# Nanobody substitutions against the nucleoid-associated protein Desti_5033

The target is the bacterial nucleoid-associated protein Desti_5033.

Target sequence: MFGMKDLIQQAQGLQAKLKDIQDDLAQKTVTGSAGGDMVIVEVSGSQEIISIKIEKELIDPNEMEFLQDLIVAATNDALKKSRDLLAEEMAKATGGLKIPGLF

Starting nanobody, numbered sequentially along the chain: QVQLQESGGGLVQAGGSLRLSCAASAAVNITDDAGWYRQAPGKERAAAAAAASGGGTAAADSVKGRFTISRDNAKNTVYLQMNSLKPEDTAVYYCAAPSTLPPRKRYWGQGTQVTVSS

Co-folded model of the target and the binder:
């Protein structure tokens, strides 16, 4: 049977474990894409954009909005995958407890 | 072996419509993302329309409002609906999509001719 002091120690241990997971995820990458790889975006597990690759067939001064739309779509795809990766790793560490709104 | 196959091209008068289809084998991940390209006579191949993972779609500015890409995951097929066609839309149309399994490789269809007469 745990008392109040033991519950505080368990919460502090979980907080440290979650920080370690976030630090480790910063070293991992995921990719998002649009248009059959017309645009490919690489994002870290800490949701930092690492690179954007754009196909030459998209480079046209008269098609600027199309290019922008595809970059947005591929970037949002990559960021969602990064959030899903964080959520998956935190669920493992917390025994299935999810923390809504955290990253 | 053919991994992507376009169909639905042909001759149509200006102002008309066509619907292109691109059927994909299981080796091709049409449900992740897919794109339509076109190559007009004497021009380099250009992107015409795209579908993104997560469901978003976009069309090139030159065809926006006239061309719509869609997909049917149950049939592993992507479509290009082309309305209000103009002679400048005359081109060979290609679909492309990535492989299902790593390493990620982009596959192309053989192309289908669309000819728009005035």
């Amino acid at each position: 049977m745990f008392g109040m002091k033991d519950l505080i120690q368990q919460a502090q241990g979980l907080q440290a474990k979650l920080k370690d997971i976030q630090d480790d995820l910063a070293q991992k990458t995921v990719t998002g894409s649009a248009g059959g790889d017309m645009v490919i975006v690489e994002v870290s597990g800490s949701q930092e954009i690492i690179s954007i690759k754009i196909e030459k067939e998209l480079i046209d001064p008269n098609e600027m909005e199309f290019l922008q739309d595809l970059i947005v779509a591929a970037t949002n795809d990559a960021l969602k995958k990064s959030r899903d990766l964080l959520a998956e790793e935190m669920a493992k560490a917390t025994g299935g407890l999810k923390i809504p709104g955290l990253f | 072996q053919v991994q992507l196959q376009e169909s639905g091209g042909g001759l149509v008068q200006a102002g008309g419509s066509l619907r292109l289809s691109c059927a994909a084998s299981a080796a091709v991940n049409i449900t992740d993302d897919a794109g339509w390209y076109r190559q007009a006579p004497g021009k380099e191949r250009a992107a015409a329309a795209a579908a993104a993972s997560g469901g978003g779609t976009a069309a090139a500015d030159s065809v926006k409002g006239r061309f719509t890409i869609s997909r049917d995951n149950a049939k592993n097929t992507v479509y290009l609906q082309m309305n209000s066609l103009k002679p400048e839309d005359t081109a060979v149309y290609y679909c492309a999509a990535p492989s299902t399994l790593p390493p990620r490789k982009r596959y192309w269809g053989q192309g289908t001719q669309v000819t728009v007469s005035s």

All structures and binding outcomes here are computational predictions, and none has been measured.

## Round 1: alanine 59 to glycine, alanine 97 to leucine

With these substitutions in CDR2 and CDR3, the modelled interaction is essentially unchanged. Binder position 59 only grazes target Phe66 with or without its methyl group, and Leu97 gives up alanine's faint contact with target Gly36. Binder Ala47 gains a backbone hydrogen bond to target Glu57, but the starting design remains the template.

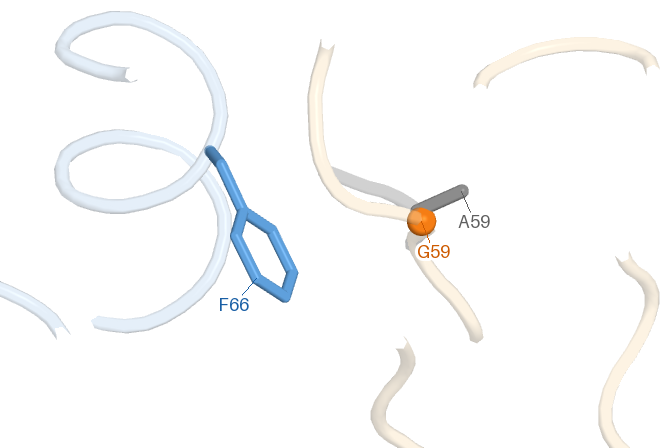
Alanine 59 to glycine beside target Phe66, with the old side chain gray, the new one orange and target residues blue. In every panel, a dashed line is a polar contact in that particular model; only those that persist from model to model count as bonds in the text.

## Round 2: alanine 59 to methionine

Methionine at this CDR2 position comes out level in the prediction. Despite its length, it makes no more of target Phe66 than alanine does, suggesting that this side chain contributes little. Binder Ala50 loses contact with target Leu70, and the template stays.

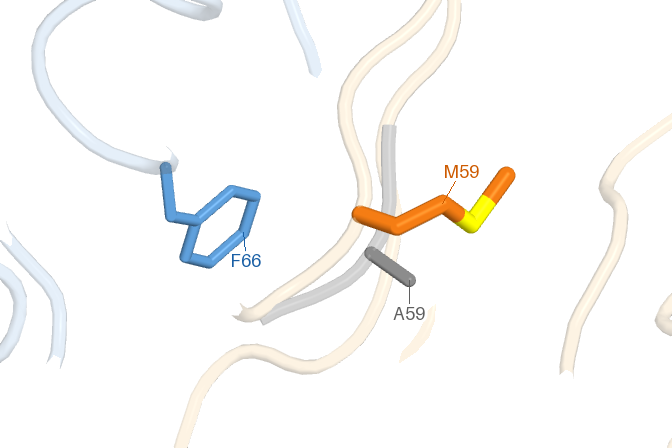
Alanine 59 to methionine, with target Phe66.

## Round 3: alanine 58 to threonine, alanine 97 to valine

This CDR2 and CDR3 pair is expected to leave affinity about where it is. Binder Thr58 extends alanine's contact with target Phe66 to Asp69 and Leu70, and hydrogen-bonds to Asp69. Binder Val97 still just brushes target Gly36. The added contacts bring no evident benefit, and neither substitution is kept.

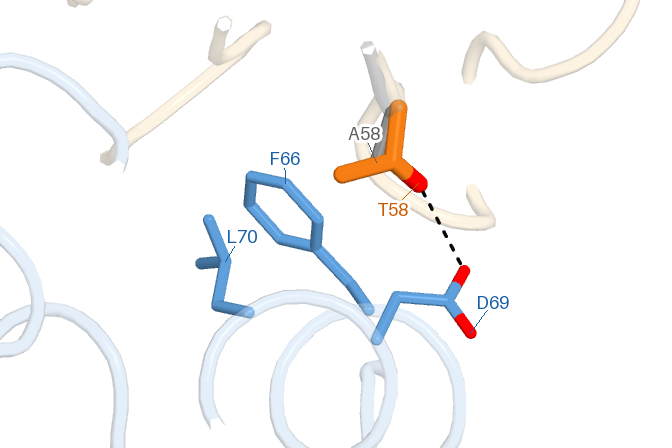
Alanine 58 to threonine, with target Phe66, Asp69 and Leu70.

## Round 4: aspartate 33 to histidine, alanine 50 to tyrosine

Changing CDR1 and CDR2 in this way makes the modelled interaction weaker. Binder His33 keeps the hydrogen bond to target Ser33 and removes a negative charge near Asp37, but loses aspartate's close fit against Ser33, Ala34 and Gly36. Binder Tyr50 spreads across target Gly35, Phe66, Asp69, Leu70 and Ala73 while losing Met38. The ring may be too bulky here, though either substitution could be responsible. Both are dropped.

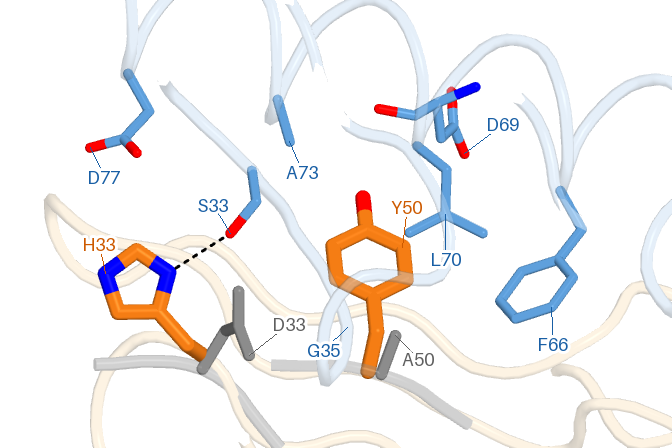
Aspartate 33 to histidine and alanine 50 to tyrosine, with target Ser33, Gly35, Phe66, Asp69, Leu70 and Ala73.

## Round 5: alanine 51 to leucine, proline 98 to threonine

Together these substitutions come out ahead in the prediction, and both enter the template. In CDR2, Leu51 retains the backbone hydrogen bond to target Gly35. In CDR3, where proline only skims target Gly36 and Asp37, Thr98 rests against both and hydrogen-bonds to Asp37. A small hydroxyl side chain suits that acidic loop, which is a plausible explanation, although the two effects are not separated.

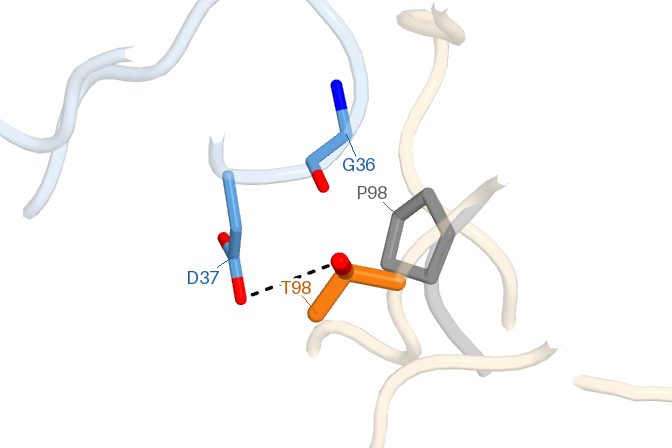
Proline 98 to threonine, with target Gly36 and Asp37.

## Round 6: alanine 50 to proline, threonine 98 to isoleucine

The modelled interaction gets much weaker with this pair, and the nanobody adopts a different pose. Binder Pro50 has no consistent contact where alanine meets target Met38 and Leu70. Binder Ile98, lacking a hydroxyl, leaves target Asp37 for Gly35, Met38, Phe66 and Leu70. Proline may distort CDR2, or isoleucine may favor that greasier patch. The template is retained.

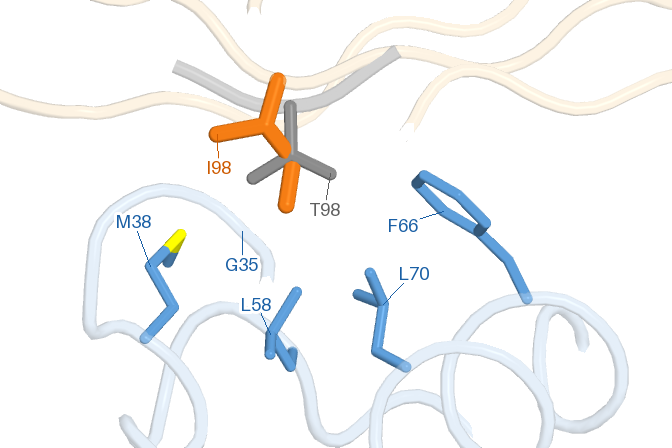
Threonine 98 to isoleucine, with the old binder laid onto the new pose, beside target Gly35, Met38, Leu58, Phe66 and Leu70.

## Round 7: glycine 55 to aspartate

This lone CDR2 substitution is expected to enhance affinity, and it joins the template. Neither glycine nor aspartate holds a contact with the target, so the effect is presumably indirect, perhaps through loop shape. Elsewhere, binder Ala47 gains a backbone hydrogen bond to target Glu57, and binder Ser53 settles against target Asp77. Binder Arg106 trades a hydrogen bond to the target's Gly36 backbone for a salt bridge with Asp37.

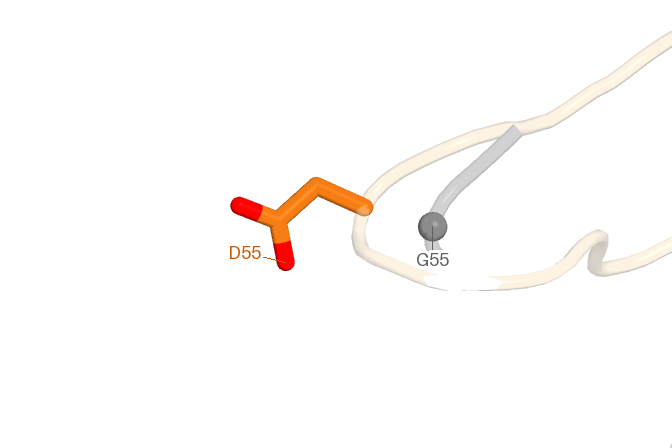
Glycine 55 to aspartate, with no target residue near enough to draw.

## Round 8: glycine 35 to tryptophan, arginine 104 to lysine

These CDR1 and CDR3 substitutions fall far behind in the prediction and are discarded. Binder Trp35 covers target Gly35, Gly36 and Met38, where glycine only approaches Met38. Meanwhile binder Tyr37 loses target Met38 and Glu55, possibly displaced by the large ring. Binder Lys104 keeps the positive charge but not arginine's salt bridge to target Asp37, perhaps because it has less reach. Either loss could matter.

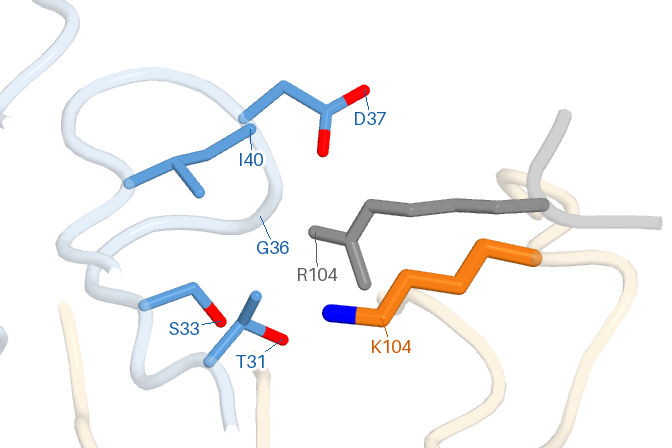
Arginine 104 to lysine, with target Ser33, Gly36 and Asp37 among the residues drawn.

## Round 9: alanine 34 to lysine, arginine 106 to tryptophan

A large reduction in affinity is expected from this pair, so the template stands. In CDR1, Lys34 stays as marginal to target Gly35 and Gly36 as alanine. In CDR3, Trp106 lies against target Gly36 and Asp37 but cannot reproduce arginine's salt bridges to Asp37 and Glu55. Binder Tyr37 again loses target Glu55. Added bulk may disturb this region, so the lost charge need not be the cause.

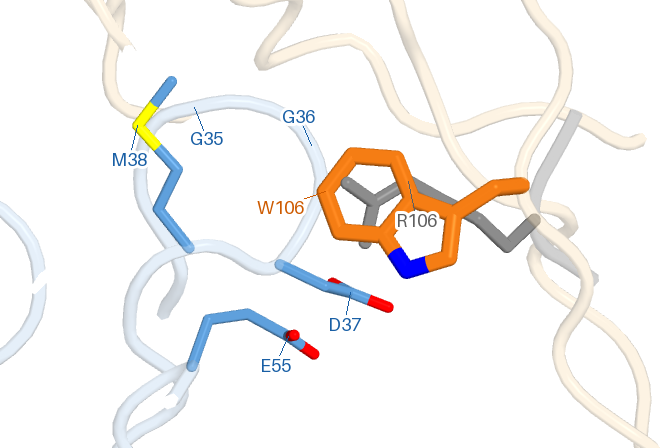
Arginine 106 to tryptophan, with target Gly35, Gly36, Asp37, Met38 and Glu55.

## Round 10: alanine 50 to valine, alanine 59 to leucine

With both CDR2 residues enlarged, the design comes out far behind in the prediction and is set aside. No reliable binding arrangement emerges, so the new contacts cannot be read. Because binder position 59 accepts methionine, suspicion falls more on valine, whose branch may not fit where Ala50 meets target Met38 and Leu70.

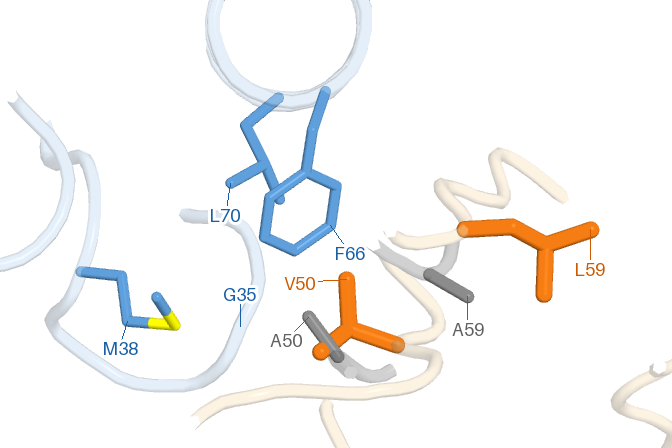
Alanine 50 to valine and alanine 59 to leucine, with target Gly35, Met38, Phe66 and Leu70.

## Round 11: alanine 50 to serine, leucine 51 to isoleucine

These modest CDR2 substitutions make the modelled interaction much weaker, and neither is kept. Binder Ser50 touches target Leu70 but loses Met38, while binder Ile51 preserves the backbone bond to target Gly35. The salt bridge from binder Arg106 to target Asp37 also disappears. A hydroxyl may sit poorly in this hydrophobic spot, though isoleucine could share the blame.

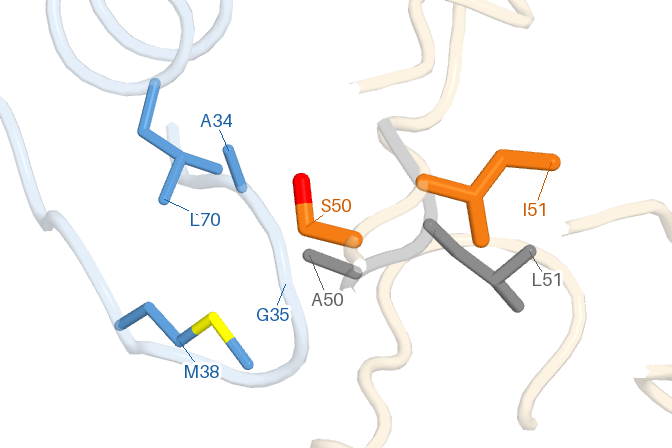
Alanine 50 to serine and leucine 51 to isoleucine, with target Ala34, Gly35, Met38 and Leu70.

## Round 12: aspartate 33 to glutamine, alanine 52 to leucine

The modelled interaction gets stronger with this pair, and the template takes both. In CDR1, Gln33 keeps the hydrogen bond to target Ser33, gives up the contacts with Gly36 and removes a negative charge facing an acidic surface. In CDR2, Leu52 nestles against target Ala34 and Ala73, where alanine scarcely reaches Ala73. Better filling of the space beside these small residues and reduced repulsion could each contribute.

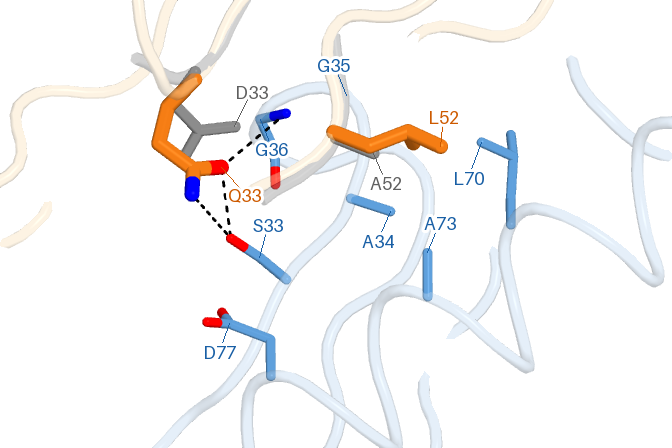
Aspartate 33 to glutamine and alanine 52 to leucine, with target Ser33, Ala34, Gly36 and Ala73 among the residues drawn.

## Round 13: alanine 58 to leucine, arginine 106 to alanine

Predicted affinity hardly moves with these substitutions, and the template is unchanged. Binder Leu58 adds target Asp69 and Leu70 to the existing Phe66 contact. Binder Ala106 forfeits the salt bridge to target Glu55 and most contact with Asp37, while binder Gln33 gains hydrogen bonds to the target backbone. Either Arg106 is dispensable or gains elsewhere offset its loss.

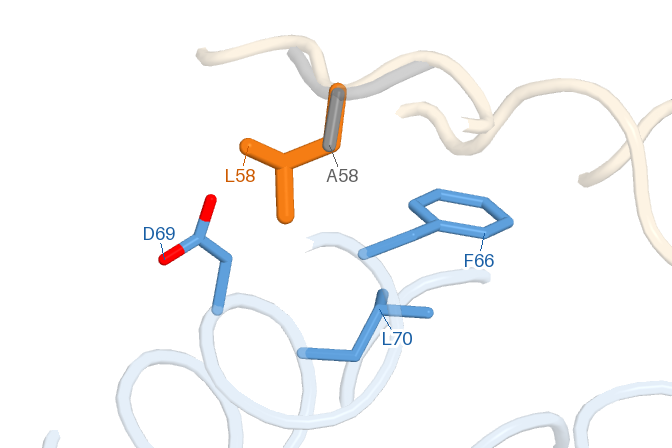
Alanine 58 to leucine, with target Phe66, Asp69 and Leu70.

## Round 14: alanine 58 to proline, alanine 59 to asparagine

This neighboring CDR2 pair is expected to reduce affinity and is not carried forward. Binder Pro58 adds target Leu70 to Phe66, and binder Asn59 remains peripheral. However, binder Leu51 loses its backbone bond to target Gly35, and binder Ser53 comes away from target Asp77. Proline's rigid backbone may reshape CDR2, though it is not tested alone.

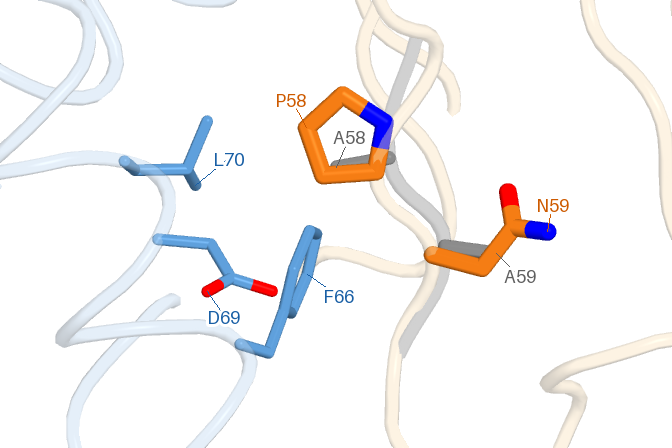
Alanine 58 to proline and alanine 59 to asparagine, with target Phe66, Asp69 and Leu70.

## Round 15: leucine 51 to tryptophan, alanine 58 to tyrosine

Placing these aromatic residues in CDR2 leaves the design far behind in the prediction, and the template stays. The model finds no dependable pose, so the fate of the template's contacts with target Gly35 and Phe66 is unknown. Crowding by either ring is a reasonable guess.

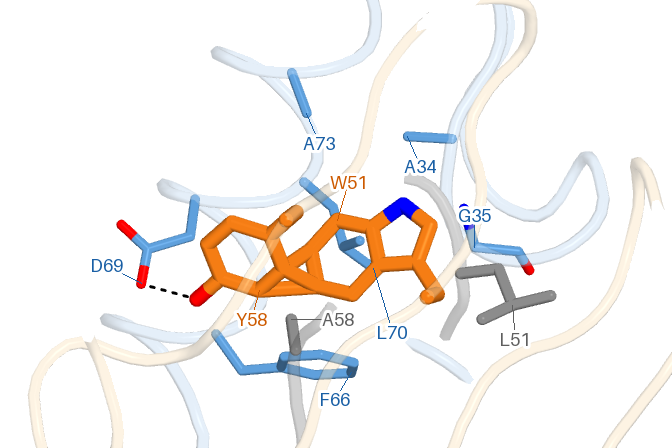
Leucine 51 to tryptophan and alanine 58 to tyrosine, with target Ala34, Gly35, Phe66, Asp69, Leu70 and Ala73.

## Round 16: leucine 52 to histidine, alanine 59 to serine

The modelled interaction holds steady with these CDR2 substitutions, and neither is adopted. Binder His52 meets target Ala34 and Ala73 just as leucine does, suggesting that filling the space matters more than strict hydrophobicity. Binder Ser59, like alanine, only skirts target Phe66.

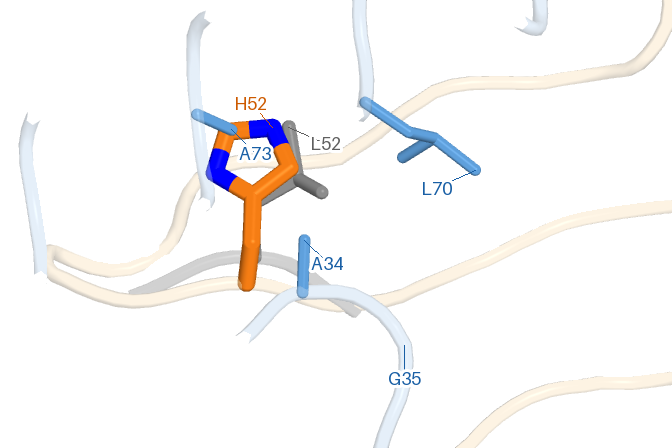
Leucine 52 to histidine, with target Ala34, Gly35, Leu70 and Ala73.

## The resulting design and what the target favors

The best design is the template from round 12, carrying Gln33, Leu51, Leu52, Asp55 and Thr98. Its modelled interaction is much stronger than that of the starting design, and its interface is predicted with confidence.

Final sequence: QVQLQESGGGLVQAGGSLRLSCAASAAVNITDQAGWYRQAPGKERAAAAALLSGDGTAAADSVKGRFTISRDNAKNTVYLQMNSLKPEDTAVYYCAATSTLPPRKRYWGQGTQVTVSS

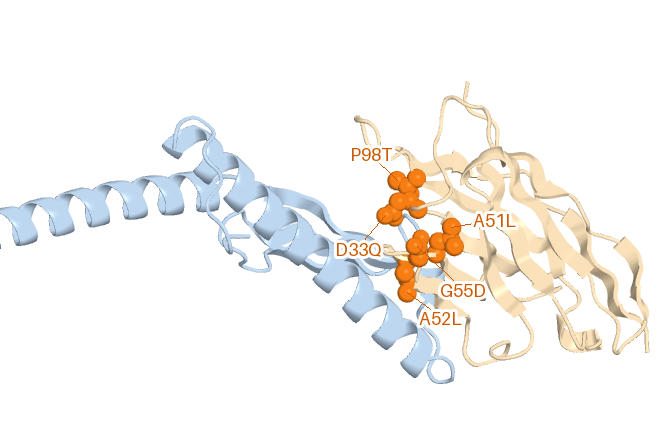
The final complex, with the target pale blue, the binder pale orange and side chains that differ from the start as orange spheres.

The predictions favor small nonpolar residues against the target's Met38, Leu58, Phe66 and Leu70, supplied by binder Ala47, Ala50, Ala58 and Ala60. Ala50 looks least negotiable, since every design replacing it falls behind, although always with a second substitution. Position 58 appears to tolerate threonine or leucine, and position 52 suits a larger residue, leucine or histidine, against target Ala34 and Ala73.

Along the target's Ser33 to Asp37 stretch, the favored design offers hydrogen bonds from Gln33, Thr98 and the Leu51 backbone, plus a salt bridge from Arg104. Asp55 helps without touching the target. The framework, never varied, supplies the rest: Tyr37 meets target Met38 and Glu55, Arg45 pairs with target Glu57, and Asp61, Ser62 and Lys64 engage target Glu63 to Phe66. Binder Arg106 pairs with target Glu55 but may be replaceable.

The predictions give little reason to vary binder positions 59 or 97. With the caveat that these substitutions come in pairs, they argue against proline at 50 or 58, isoleucine at 51 or 98, lysine at 34 or 104, and large aromatics at 35, 50, 51, 58 or 106.